# Designing a minibinder for a Vibrio putative quinol monooxygenase

Our target is a putative quinol monooxygenase from Vibrio.

Target sequence: MSNINIIATLHTSAFSKESVRTAMKTVESLSRLEDGCIKYDLYEISEEFKGLPSTGGDFLVIETWKDQESLDRHAKSEHFLNLVSKFNEEELKITVQIINKLK

Starting binder: SKEEEEEEEIDAFSYIHLVREMKRLLRRYLEQKKKKEEIIEGLKEIFKRNGLDVIELDLERKSREDGSVDIHVFARLKGGEELKMRFHFRRRQ

Co-folded model of the target and the binder:
């Protein structure tokens, strides 16, 4: 399988959370239109479970890309770069994990 | 044979890091009222530090009615790829 599966976790501040939510809905829509995007689904991490052990974060994106070239194009896309440039590091921190299905 | 040992997570982080460095430099240079040419040279150095060869880099400042500033950056890489980024800066007090 040449598909690339990604979990991206977004950390926001109390002051930036709603702005990030709005920006990410746009990024979700535009990312889904990219050639090679198989999945790009935005989730909000539930506050009802914040008392459980977790890595934290406010939003999570589950992504699947056809291949490395498609992912590379996404990482250089105007909508992704503008998401990053819109917010300071204190307003938005993004962590990315590439995951593989076991067996 | 695996082709992806080093680049998947690193490549994504490289562009995030690139944009964050650019925003920090742009904010600093706007505060210092640096000339456009000095800003472009600083941006080219940032691209170079991130492993990207830029053959063309330009920027355009756009003032908004509320006193905030947008800076639109265009970069063409040696391989022909183009990057476009918009940076927004709130009005300073």
């Amino acid at each position: 399988m040449s598909n690339i599966n990604i979990i991206a976790t977004l950390h926001t501040s109390a002051f930036s959370k709603e702005s990030v939510r709005t920006a990410m809905k746009t990024v979700e829509s535009l990312s889904r239109l990219e050639d090679g995007c198989i999945k790009y689904d935005l989730y909000e991490i539930s506050e009802e479970f914040k008392g459980l052990p977790s890595t934290g974060g406010d939003f999570l994106v589950i992504e699947t890309w056809k291949d490395q070239e498609s992912l590379d194009r996404h990482a250089k896309s105007e909508h992704f770069l503008n998401l990053v440039s819109k917010f300071n590091e204190e307003e938005l921190k993004i962590t990315v994990q590439i995951i593989n299905k076991l067996k | 044979s695996k082709e992806e040992e080093e680049e998947e997570e690193i490549d994504a982080f490289s562009y995030i890091h690139l944009v964050r460095e650019m925003k920090r430099l742009l904010r600093r240079y706007l505060e210092q009222k640096k000339k456009k040419e000095e800003i472009i040279e600083g941006l080219k150095e940032i691209f170079k530090r991130n492993g990207l060869d830029v053959i063309e880099l330009d920027l355009e400042r756009k003032s908004r009615e509320d006193g905030s500033v947008d800076i639109h950056v265009f970069a063409r890489l040696k391989g022909g790829e183009e990057l476009k980024m918009r940076f927004h800066f709130r009005r300073r007090q």

Every structure and binding outcome we discuss is a computer prediction, not a measurement.

## V19I

We begin in the binder's first helix, where V19 rests against the target's V84 and S85. With isoleucine here, the mutant is a poorer predicted binder, so we keep valine. I19 holds the same partners and reaches target L81, as does binder Y15. The added contact doesn't explain the loss, though the extra carbon may crowd an already snug fit.

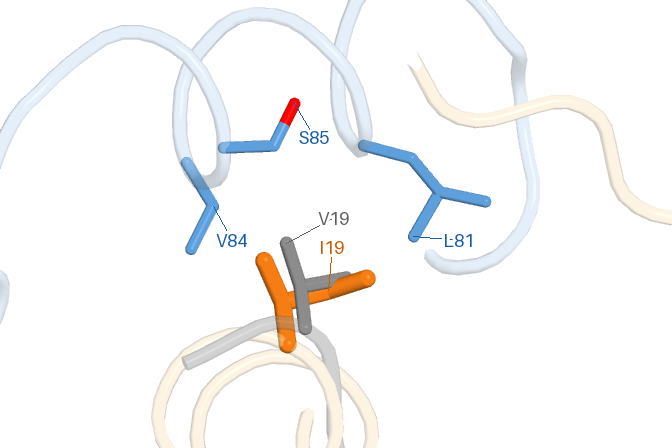
V19I beside target L81, V84 and S85, with the old side chain gray, the new one orange and target residues blue. In every panel, a dashed line is a polar contact in that particular model; the text follows the consensus of the predictions, so the two can differ.

## R20Y

Next door, binder R20 lies against target V84 and E89 and hydrogen bonds to the backbone of L92. When it becomes tyrosine, predicted affinity decreases sharply, and arginine stays. Y20 preserves these contacts and adds a hydrogen bond to the backbone of target I94. Perhaps what matters is arginine's flexible reach, or its positive charge near E89 and the backbone carbonyls.

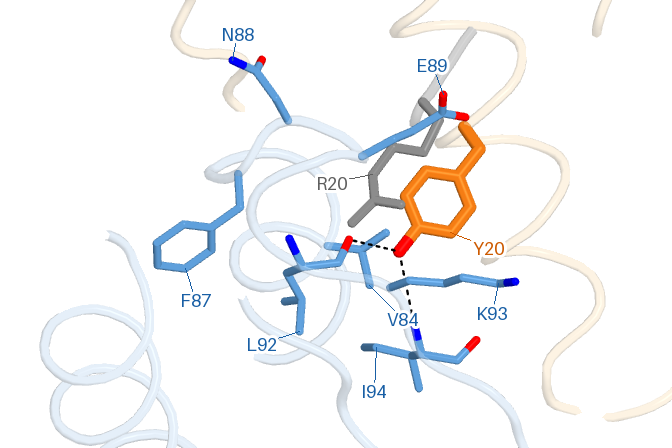
R20Y among target residues including V84, E89, L92 and I94.

## F13M, R20Y, R86N and F87Y

This mutant combines R20Y with F13M in the helix and R86N and F87Y in the third strand. Binder F13 grazes target V96, and binder F87 rests on target S85. Binder R86 leans on target N82 and makes backbone hydrogen bonds to N82 and S85.

The combination is computed to be very unfavorable, and we drop it. M13 settles onto target V96, while Y20 and Y87 keep their predecessors' partners. N86 retains only the backbone bonds, and binder K23 loses its packing against target S85. R20Y is a likely contributor, given its effect alone.

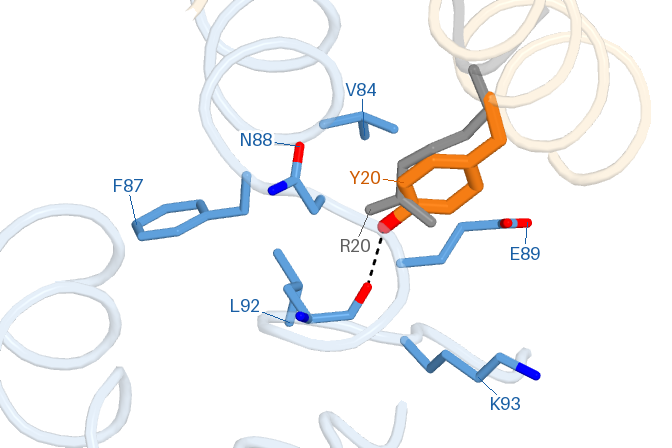
R20Y within this combination, near target V84, E89 and L92.

## K84H

In the third strand, binder K84 lies against target E78. Replacing it with histidine is expected to hurt, so lysine remains. H84 still touches E78 and even hydrogen bonds to it, but binder Y15, L83 and R86 lose packing against target A75, L81 and N82, respectively. A shorter, mostly neutral ring may suit this acidic neighbor less well and shift the surrounding fit.

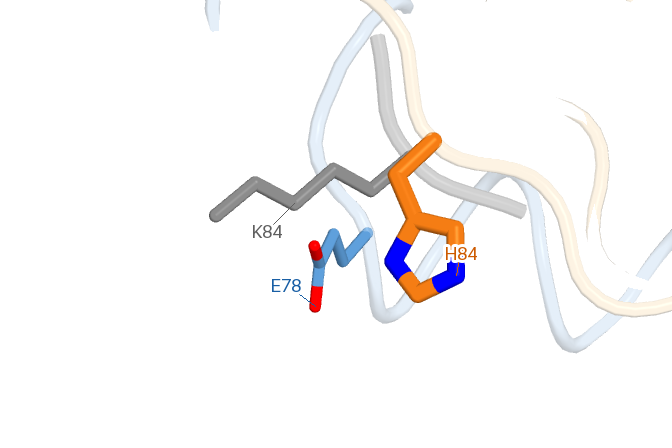
K84H beside target E78.

## E8D

Binder E8, in the loop before the helix, only brushes target Q68 and I98. Shortening it to aspartate leaves predicted affinity essentially unchanged, and we don't adopt it. D8 gains a backbone hydrogen bond to Q68, which may be worth little at the rim, where water competes.

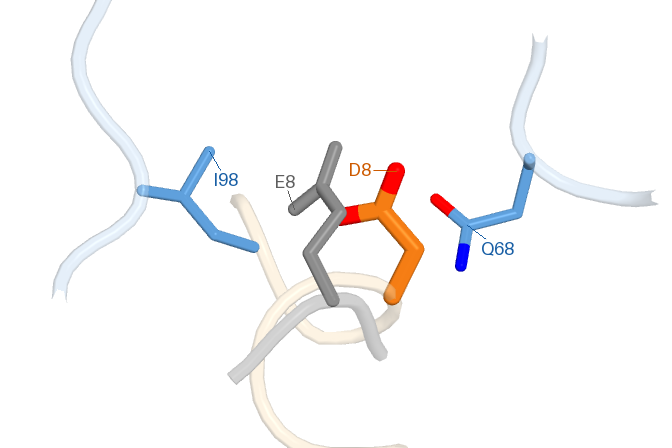
E8D with target Q68 and I98.

## E8T, D11V, R20H and R24V

Now E8T and D11V in the loop accompany R20H and R24V in the helix. We have met E8 and R20. Binder D11 sits near the like charge of target D72, while binder R24 forms a salt bridge with target E89.

This mutant is predicted to bind far more weakly and is set aside. T8, V11 and V24 make no lasting contact. H20 touches target V84 and hydrogen bonds to E89, but loses the bond to L92. Binder I16 also parts from target I94, and binder R27 from target N88. Removing both arginines around E89 plausibly outweighs any relief from repulsion.

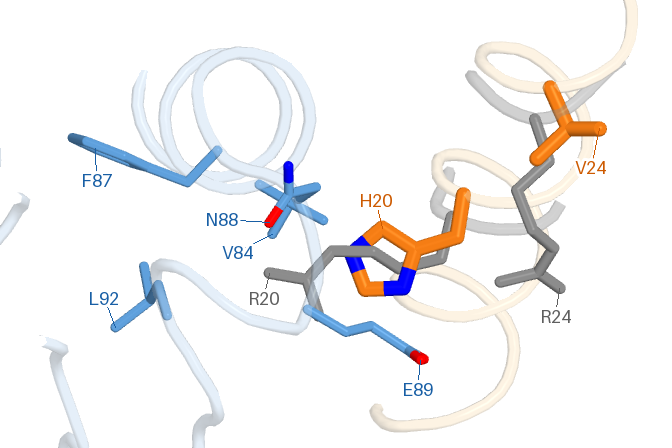
R20H and R24V near target V84, N88, E89 and L92.

## E7S, E8Y, R20N and K84H

Here E7S and E8Y alter loop residues with little or no target contact. R20N replaces the arginine that reaches target L92, and K84H the lysine beside target E78. We get a much poorer predicted binder and keep none of them. Its placement is too uncertain to read contacts, but the earlier single replacements cast suspicion on positions 20 and 84.

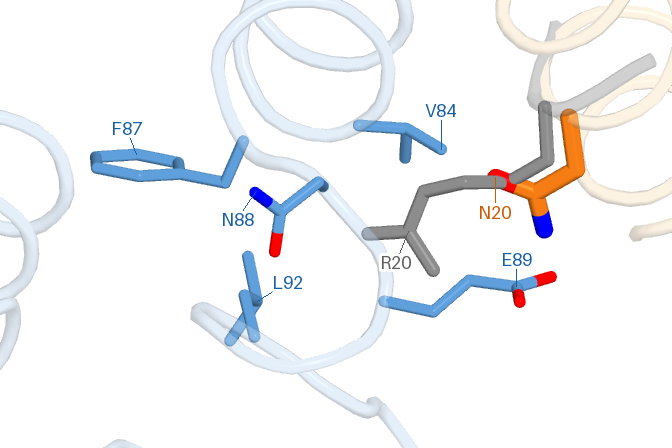
R20N with target V84, F87, N88, E89 and L92.

## E81D

Binder E81, in the third strand, lies against target K76 and forms a salt bridge with it. We shorten it to aspartate, and predicted affinity increases, making this the best design so far. D81 has the same packing and salt bridge, so those contacts don't explain the gain. A shorter side chain may give up less freedom when it pairs with lysine.

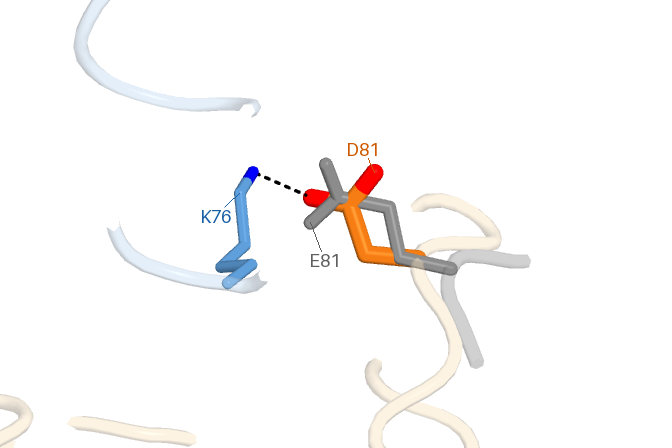
E81D beside target K76.

## E9W, F13M, V19E and D81S

On that background we try E9W, F13M, V19E and D81S. The binder's loop residue E9 skims target I98, and F13 now rests on target V96. Binder V19 covers target V84 and S85, and D81 pairs with target K76.

Predicted affinity decreases steeply, so we discard the set. No reliable pose emerges. Burying a charge at position 19 and removing K76's acidic partner could both be costly, but we can't separate their effects.

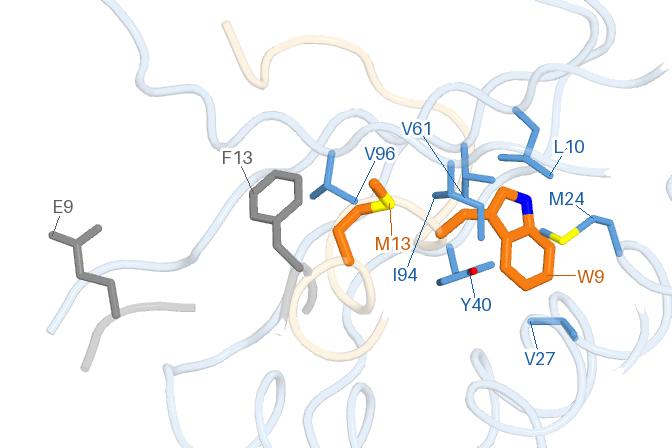
E9W and F13M laid onto the earlier design's pose, with target residues including L10, Y40, I94 and V96.

## M85H

In the third strand, binder M85 nestles against target L81. Histidine here is computed to be strongly unfavorable, and methionine stays. H85 touches target L81, N82 and S85 and hydrogen bonds to S85. Meanwhile, binder K23 loses its hydrogen bonds to target K86 and N88, and binder R27 its bond to N88. A rigid, polar ring probably fits this greasy spot poorly, nudging the helix out of position.

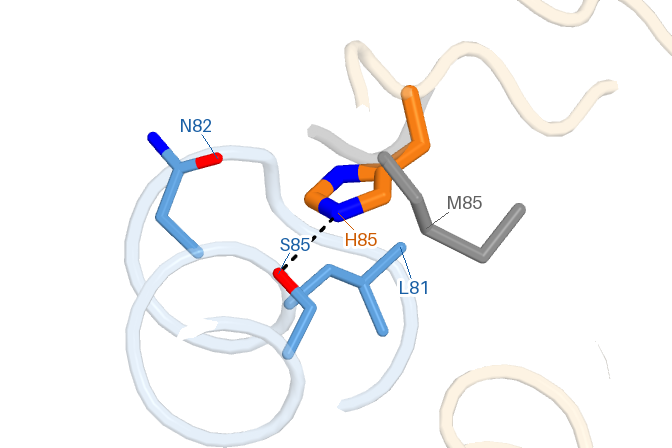
M85H with target L81, N82 and S85.

## I16A

From the helix, binder I16 reaches a hydrophobic patch formed by target F80, V84 and I94. Trimming it to alanine is expected to hurt greatly, so we retain isoleucine. A16 still touches F80 and V84 but falls short of I94, and binder R27 loses its bond to target N88. The patch apparently needs more bulk than a methyl group provides.

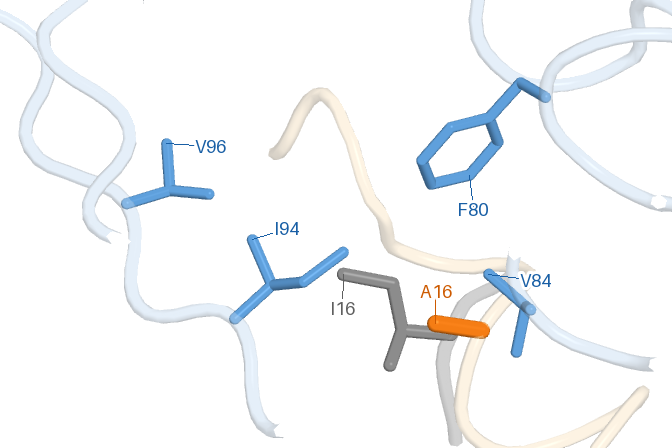
I16A facing target F80, V84, I94 and V96.

## F13M, K23E, R24Y and K84L

This mutant joins F13M, beside target V96, with K23E, R24Y and K84L. In the helix, binder K23 hydrogen bonds to target N88 and the backbone of S85 and K86. Binder R24 pairs with target E89, and K84 lies on target E78.

The result is predicted to bind much more weakly, and we leave it behind. Without a trustworthy pose, we can only infer that removing so much positive charge, and adding an acid, suits a surface bearing E78 and E89 badly.

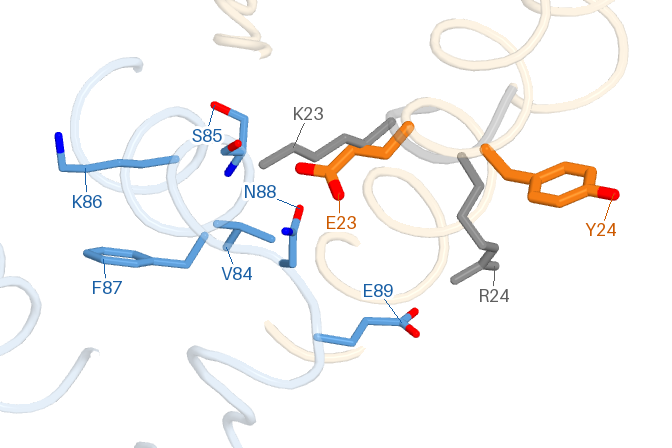
K23E and R24Y laid onto the earlier design's pose, near target S85, K86, N88 and E89.

## E9Y, A12P, K23Q and R86N

Consider E9Y, A12P, K23Q and R86N together. Binder E9 grazes target I98, and A12, at the start of the helix, grazes target A75. K23 makes the bonds just described. Binder R86 has backbone bonds to target N82 and S85 and, in this background, a salt bridge with target E78.

This mutant is a better predicted binder and becomes the best design so far. Y9 brushes target D72, and P12 sits against target L71. Q23 hydrogen bonds to the backbone of target S85 and F87 and lies against N88. N86 keeps the backbone bonds without the salt bridge, and binder R27 loses its bond to target N88. Proline may steady the helix's first turn, and glutamine's amide suits exposed backbone, but we can credit neither alone.

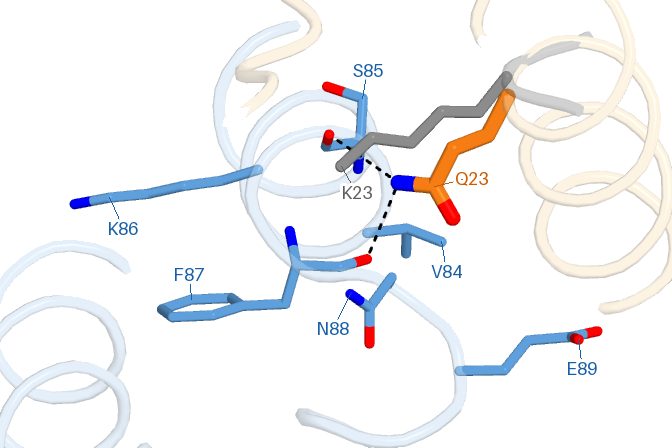
K23Q near target residues including S85, F87 and N88.

## M85L

We return to binder M85, against target L81, and try leucine. Predicted affinity decreases, so we keep methionine. L85 still touches L81, leaving no obvious explanation in the contacts. Taken with histidine, this suggests that methionine's slender, flexible shape matters as well as its hydrophobicity.

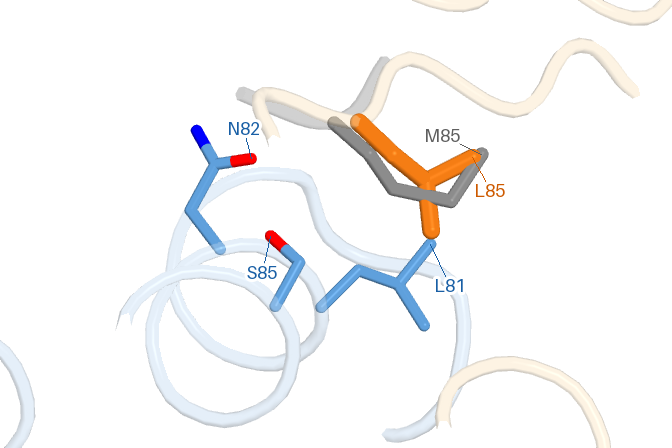
M85L beside target L81, N82 and S85.

## F13V, I16M, V19N and N86L

F13V, I16M and V19N alter the helix's hydrophobic face, and N86L alters the strand. Binder F13 now contacts target I6, L71 and V96, while I16 and V19 flank target V84. Binder N86 makes backbone bonds to target N82 and S85.

Together they are computed to be highly unfavorable, and none is carried forward. The pose is uncertain, but shrinking F13, reshaping I16 and making position 19 polar could well disrupt the hydrophobic fit.

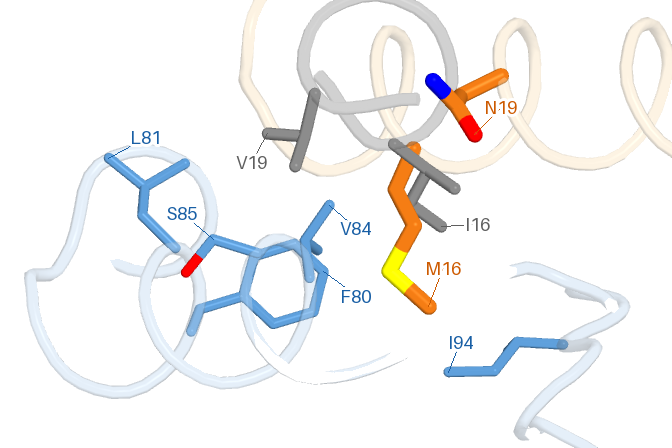
I16M and V19N with target F80, L81, V84, S85 and I94.

## I10V, I16E, R20N and R27I

I10V and R27I change binder residues that lightly touch target D72 and N88, respectively. I16E changes the residue on the hydrophobic patch, and R20N replaces an arginine that now bonds to the backbone of target V84, F87 and L92.

We obtain a far poorer predicted binder and reject it. There is no dependable pose to inspect. A charge facing the patch and the loss of arginine's backbone bonds are plausible causes, consistent with how sensitive both positions are alone.

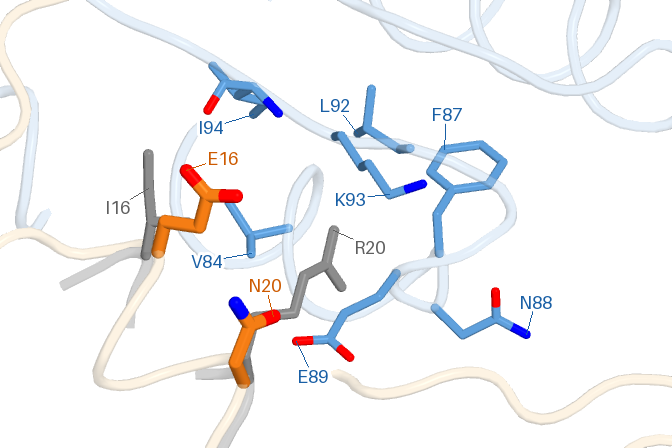
R20N and I16E laid onto the earlier design's pose, near target V84, F87, L92 and I94.

## Y9E

Binder Y9 just reaches target D72, and this replacement restores the original glutamate. The mutant is predicted to bind about as tightly, so tyrosine stays. E9 makes no persistent contact. This suggests that the earlier gain comes from among A12P, K23Q and R86N.

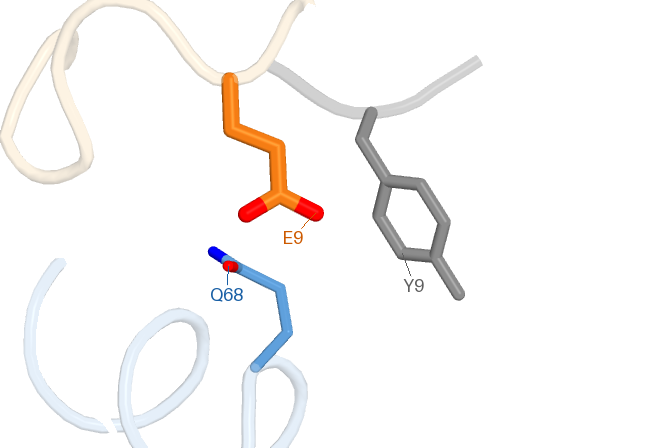
Y9E near target Q68, with the old binder laid onto the new pose.

## L59A

Binder L59, in the first strand, has no regular contact with the target. Alanine here is computed to be about neutral, and we keep leucine. A59 also stays clear of the target, which probably explains the indifference, although binder I10 now rests against target D72.

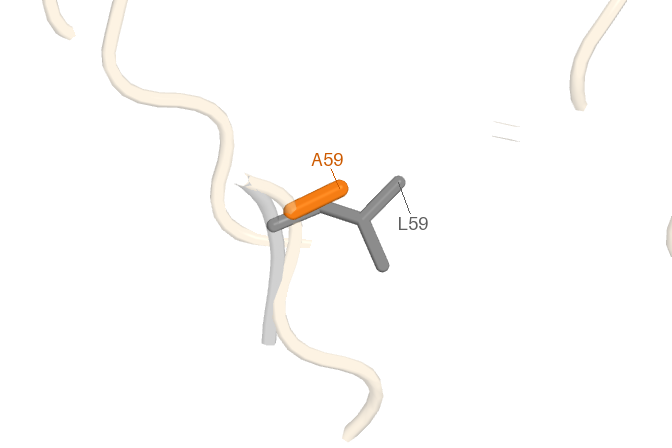
L59A, with no target residue close enough to draw.

## What the predictions favor

The best design overall carries E9Y, A12P, K23Q, E81D and R86N, and is predicted to bind far more tightly than the starting binder.

Final binder: SKEEEEEEYIDPFSYIHLVREMQRLLRRYLEQKKKKEEIIEGLKEIFKRNGLDVIELDLERKSREDGSVDIHVFARLKGGDELKMNFHFRRRQ

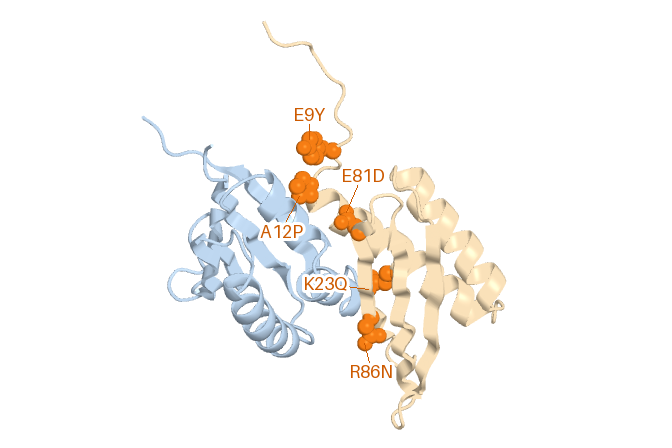
The final complex, with the target pale blue, the binder pale orange and side chains that differ from the start as orange spheres.

So what does this target want? The predictions favor a helix with a closely fitted hydrophobic face: a bulky I16 on target F80, V84 and I94, and a compact V19 on target V84 and S85. Binder P12, F13 and Y15 extend that face, though none is tested alone. Further along, the favored design has R20 and Q23 bonding to the target's backbone, and R24 pairing with target E89.

On the binder's strand, the predictions favor a short acid at 81 for target K76, lysine at 84 beside target E78, and methionine at 85 on target L81. Position 86 makes its backbone bonds as either arginine or asparagine. Binder positions 8, 9 and 59 tolerate the single replacements tried.

They argue against shrinking I16, enlarging V19, replacing R20 or exchanging M85 for a ring or branched chain. Less certainly, they disfavor polar residues on the hydrophobic face and stripping positive charge near target E89. Extra contacts alone are a poor guide, since several mutants gain them while predicted affinity decreases.